Researcher: The target is a CatB-related O-acetyltransferase from Negativicutes.

Target sequence: MNLQEKYEVSTKDVLLASAIHTIKGSRTCPDFIYKYSLKKYGHKDNLARYYTEKYSNIPVGKYTWGYRYVRDDIIKSIGSYCSIAIDQLVVPNGHRIDYVSTWNSEIDYPDMKPYVHSTIIGNDVWIGARSIILDNVTIGDGAVIGSGSIITKDVPPYAVVVGANKIIKYRFPDEIIQKLLLMKWWEWDDDKIRESYHLFHDPIKFVDTYSGDMKNGY

Starting minibinder: SDGGLTMEEIRADFDELFGAVKKLYAIAKRRAKTDAKLVGFVAFFSAAVAVMEDVKEDFFGEIDQ

Modeller: All structures and binding outcomes here are predictions from modelled complexes, not measurements.

Researcher: Rate D2→V + A47→I as a change to the binder.

Modeller: Very harmful, most likely. Loop residue D2 touches target Y34 and forms a salt bridge with target K35, which valine cannot do. A47, on helix 2, grazes target L15. The variant has no reliable placement, and either mutation could be responsible.

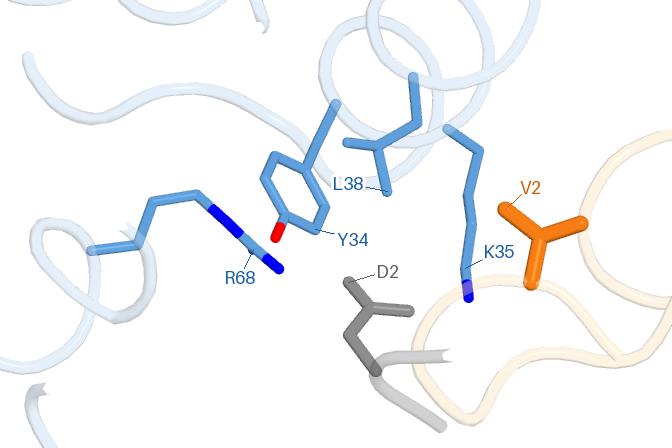
D2→V laid onto the parent's pose, with the old side chain gray, the new one orange and target Y34, K35, L38 and R68 blue. These views use one predicted model apiece and draw its polar contacts as dashes; the text counts only contacts that most of the models share.

Researcher: Does L5→D + V51→E make this a better binder?

Modeller: No, a far worse one is predicted, with no dependable pose. Binder L5 rests against target D31, and V51 against target K12, L15 and L16. Repulsion from D31, or a charge buried among leucines, could explain it.

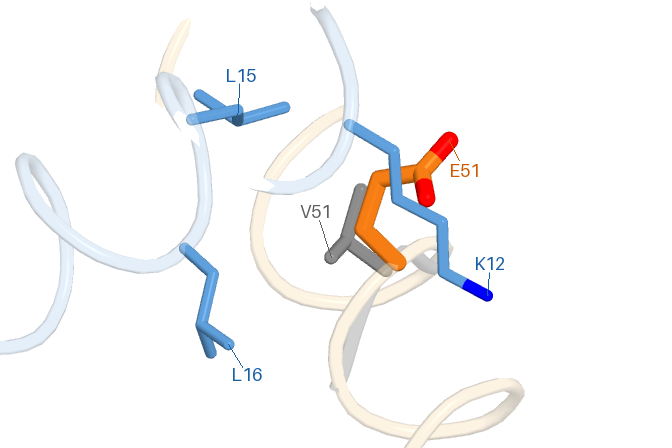
V51→E on the parent's pose, beside target K12, L15 and L16.

Researcher: Is the A48→L variant worse at binding than the parent?

Modeller: Yes, it is predicted to be much worse. A48, on helix 2, only brushes target L15 and A19, yet leucine leaves the binding mode uncertain. There is probably too little room for it.

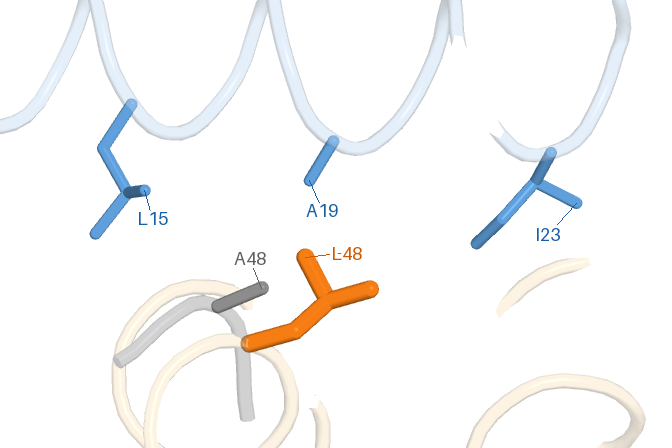
A48→L near target L15, A19 and I23.

Researcher: Will the target be bound less tightly after F59→D?

Modeller: Yes, far less tightly, by prediction. F59, on helix 2, lies against target F32, Y36 and K39. Aspartate yields no convincing complex, suggesting this patch needs nonpolar contact despite the nearby lysines.

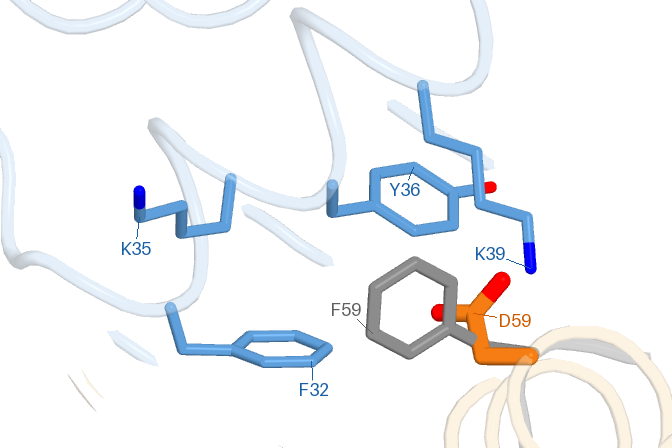
F59→D on the parent's pose, beside target F32, K35, Y36 and K39.

Researcher: Before I order F14→W, does it hurt binding?

Modeller: Yes, predicted binding suffers badly. F14, on helix 1, meets target F32. Tryptophan is also aromatic, but the variant cannot be placed reliably, so its larger ring system may not fit.

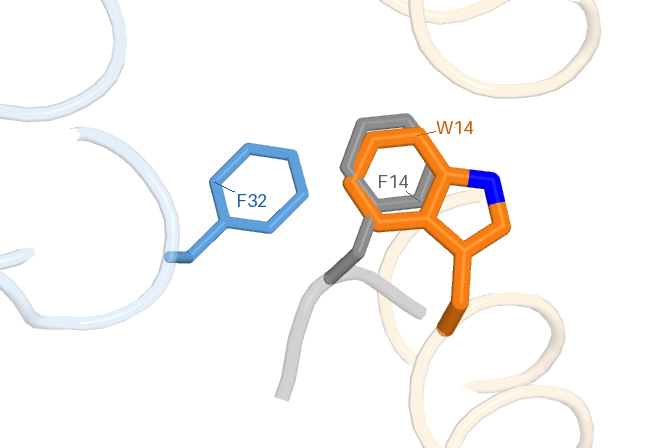
F14→W beside target F32.

Researcher: Tag L17→K + D54→N as better, worse or tie.

Modeller: Worse, by a wide predicted margin. Binder L17 contacts target I20, I23 and K24, while D54 just reaches target K12. No trustworthy pose emerges. Adding positive charge and removing negative charge near target lysines could both contribute.

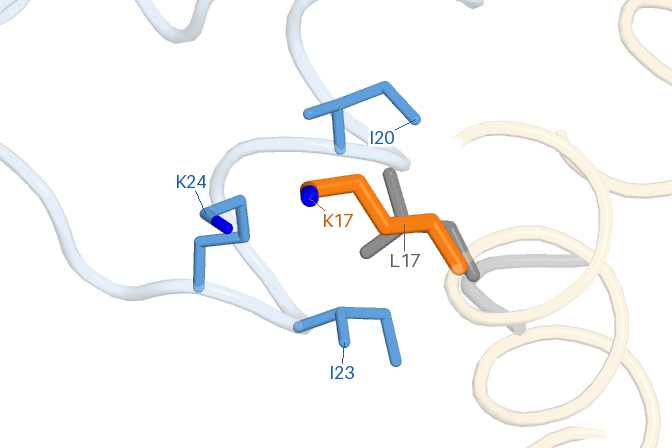
L17→K on the parent's pose, near target I20, I23 and K24.

Researcher: How would you rate D54→Y + F60→Y?

Modeller: Most likely very harmful, with the pose unresolved. Binder D54 trades its charge for bulk beside target K12, and F60, which touches target F32, gains a hydroxyl that may be costly to bury. Their effects cannot be separated.

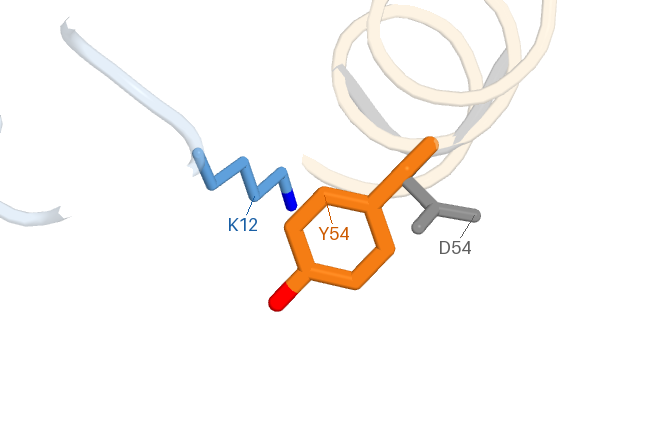
D54→Y on the parent's pose, beside target K12.

Researcher: Does S1→N + F59→L improve the binder?

Modeller: Yes, in the prediction, and it becomes the parent. Binder S1 has no steady contact, whereas N1 makes a backbone hydrogen bond with target Y34 and touches W65. L59 stays nonpolar against target F32 and Y36, exchanging K39 for K35. Binder D13 also gains hydrogen bonds to the target backbone at D31 and F32, although binder L17, F45 and V55 lose some contact. Neither mutation can take sole credit.

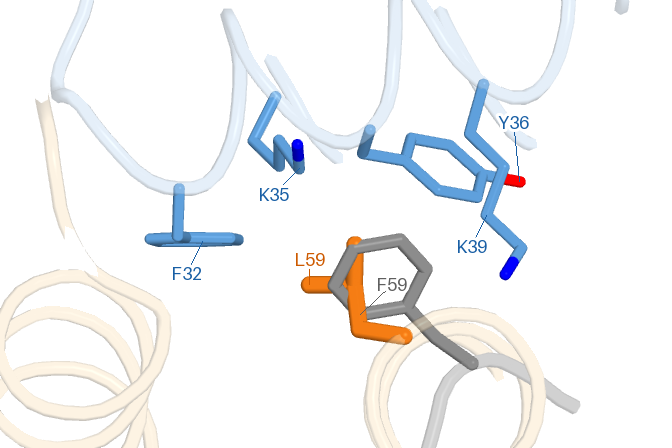
F59→L among target F32, K35, Y36 and K39.

Researcher: Is N1→S + D13→N worse than this new parent?

Modeller: Yes, far worse as modelled, with no credible placement. Serine may forfeit N1's hold on target Y34 and W65, while asparagine alters the side chain bonded to the target backbone at D31 and F32. This pair alone cannot tell us which matters.

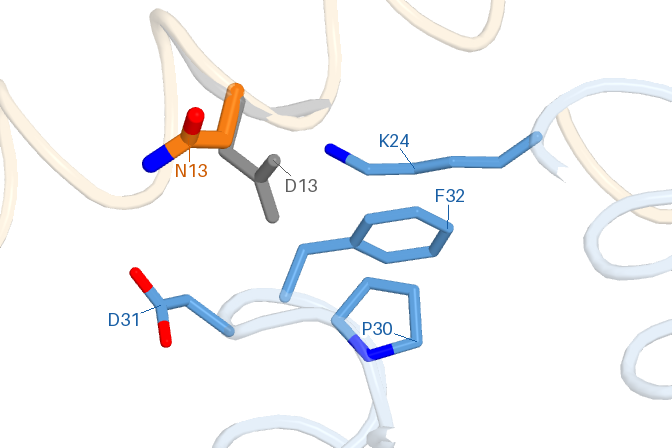
D13→N on the parent's pose, near target K24, P30, D31 and F32.

Researcher: Will L24→Q loosen binding?

Modeller: No, tighter binding is predicted, and Q24 is carried forward. Both side chains reach target I23 from helix 1. Binder F45 gains contact with that isoleucine as binder A20 and V21 lose it. Glutamine might suit a partly exposed site, but the contacts don't clearly explain the gain.

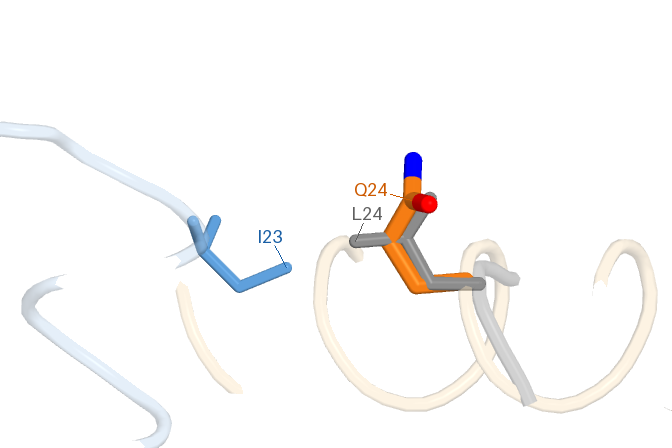
L24→Q beside target I23.

Researcher: Before F44→V + D58→E goes on the order sheet, does it hurt?

Modeller: Yes, computed binding suffers greatly. Binder F44 spans target L15, S18 and A19, while valine reaches only A19. E58 keeps the backbone hydrogen bond with target K39 but loses contact with Y36. Either loss could matter, and contacts also shift elsewhere, with binder N1 leaving target W65.

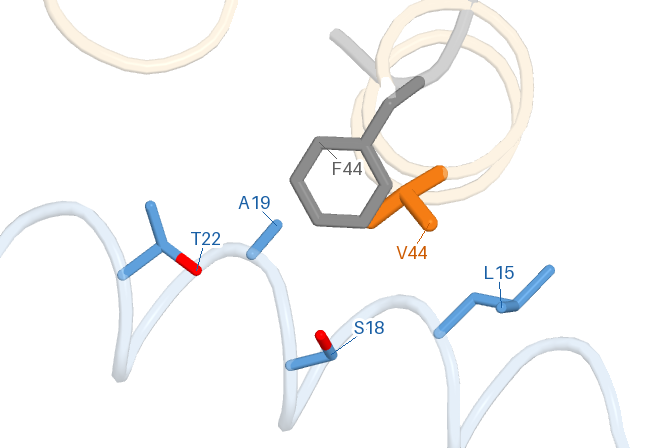
F44→V near target L15, S18, A19 and T22.

Researcher: Better, worse or tie for D13→N + L17→W?

Modeller: A predicted tie, so the parent stays. N13 preserves the hydrogen bonds to the target backbone. W17 keeps leucine's contacts with target I20, K24, P30 and F32 and adds I23. Binder A20 and V21 also regain I23 while Q24 and F45 lose it, so gains and losses may cancel.

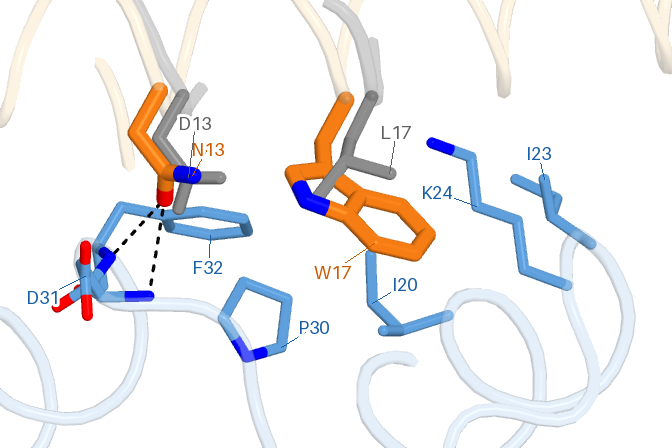
D13→N + L17→W near target I20, I23, K24, P30, D31 and F32.

Researcher: Rate G3→F + A48→L for binding.

Modeller: Very harmful, most likely, with no settled pose. Loop residue G3 makes a backbone hydrogen bond with target Y69, which phenylalanine might disturb. But A48→L, facing target L15 and A19, is damaging alone in the starting design and could be enough here.

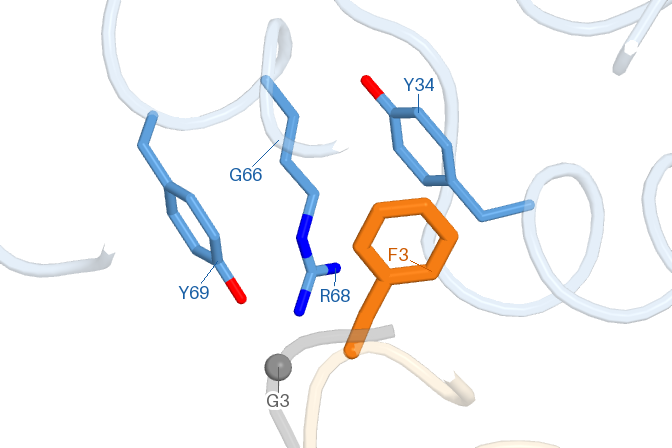
G3→F near target Y34, G66, R68 and Y69.

Researcher: Does D13→N alone make a better binder?

Modeller: No, it is predicted to be about the same and is not kept. Both side chains hydrogen-bond to the target backbone at D31 and F32, and removing the like charge near D31 brings no evident benefit. That points to N1→S as the problem in the earlier pair, though that parent lacks Q24.

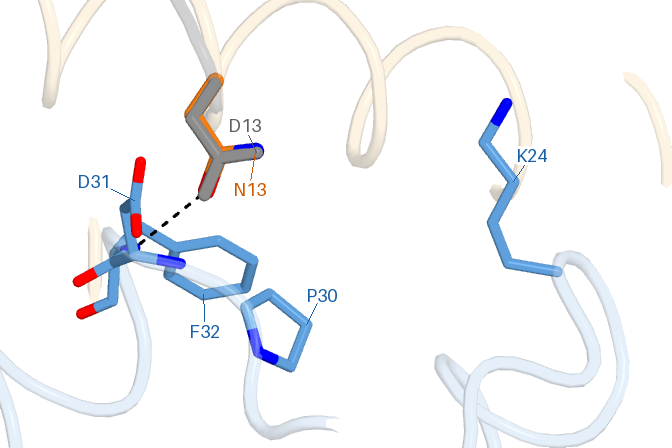
D13→N beside target K24, P30, D31 and F32.

Researcher: Is I10→V + L17→H worse than the parent?

Modeller: No, it is predicted to be better, and both are kept. On helix 1, V10 retains target F32 and K35 but leaves D31. H17 meets target I20, K24, P30 and F32 just as leucine does, and binder V21 regains target I23. These small shifts don't reveal which mutation helps.

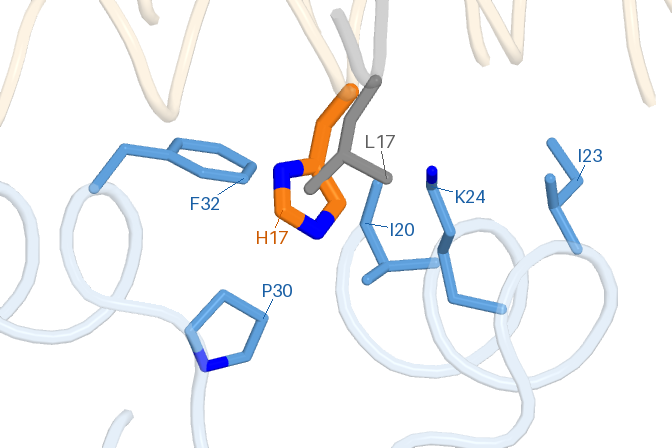
L17→H among target I20, I23, K24, P30 and F32.

Researcher: Will the target be held less tightly after V55→E + L59→R?

Modeller: Yes, much less tightly is the expectation, and the placement becomes uncertain. Binder V55 covers target F32 and Y36, and L59 lies against target K35 and Y36. Charged replacements probably suit this aromatic patch poorly, and arginine may also repel the lysine.

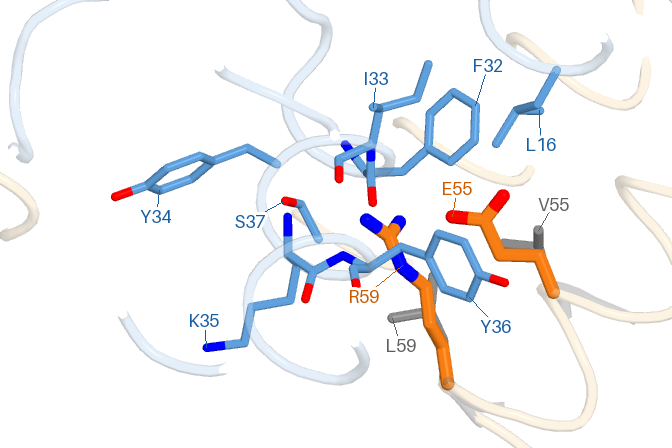
V55→E + L59→R on the parent's pose, near target L16, F32, K35 and Y36.

Researcher: Before I order M52→V, does binding suffer?

Modeller: Yes, predicted binding is weaker, so methionine stays. From helix 2, M52 reaches target L16, I20 and F32, whereas valine only skims L16. Binder V55 picks up L16, apparently without making up for that lost reach.

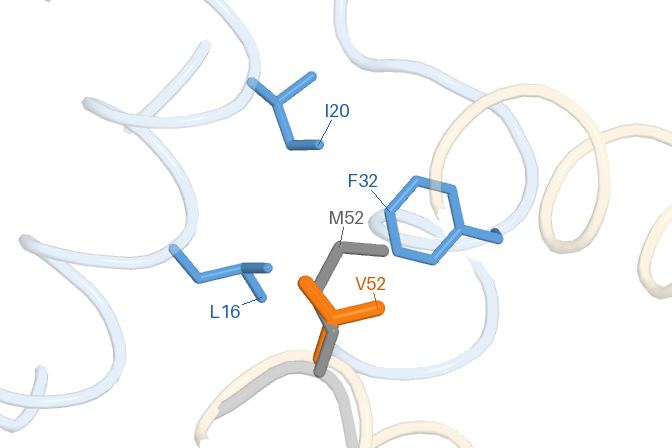
M52→V near target L16, I20 and F32.

Researcher: Tag F45→L as better, worse or tie.

Modeller: Better, by prediction, and it is kept. Both side chains touch target I23 from helix 2. Leucine may fit more comfortably, but the unchanged contacts leave the reason open.

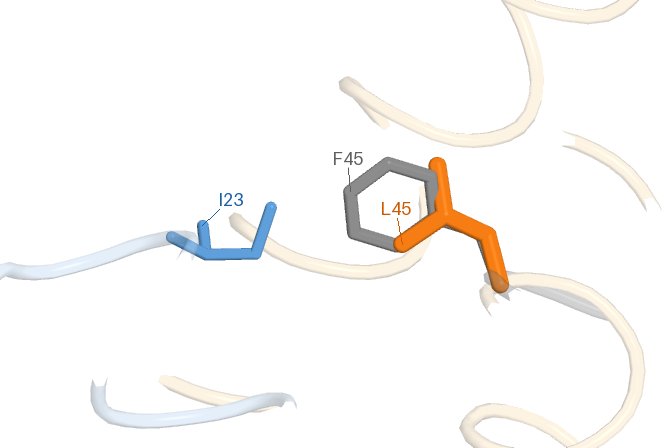
F45→L beside target I23.

Researcher: Which design ranks best overall?

Modeller: The one carrying S1→N + I10→V + L17→H + L24→Q + F45→L + F59→L. It is predicted to bind far better than the start, with a confidently modelled interface.

Its sequence: NDGGLTMEEVRADFDEHFGAVKKQYAIAKRRAKTDAKLVGFVAFLSAAVAVMEDVKEDLFGEIDQ

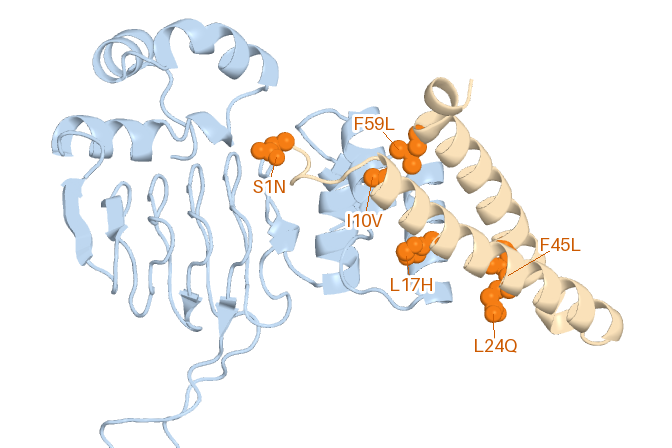
The final complex, with the target pale blue, the binder pale orange and side chains that differ from the start as orange spheres.

Researcher: What does this target want from a binder?

Modeller: The predictions favor a closely fitted nonpolar core. Binder V10, F14, M52, V55 and L59 surround target F32, with the last two also covering Y36. Along the target helix from K12 to I23, they favor a large ring at binder position 44, leucine at 45, alanine at 48, a nonpolar residue at 51 and methionine's reach at 52. Binder position 17 accommodates leucine, tryptophan or histidine, and 24 does better with glutamine than leucine.

Around that core, they favor polar anchors: binder N1 at target Y34 and W65, G3 at target Y69, and aspartate or asparagine at 13 for the target backbone. Binder D2, E16 and D54 form salt bridges with target K35, K24 and K12, respectively.

They most directly disfavor extra bulk at binder positions 14 and 48, a short side chain at 52 and aspartate at 59. Charges at 5, 17, 51 and 55, and shrinking 44, also look risky, though that evidence comes only from paired mutations.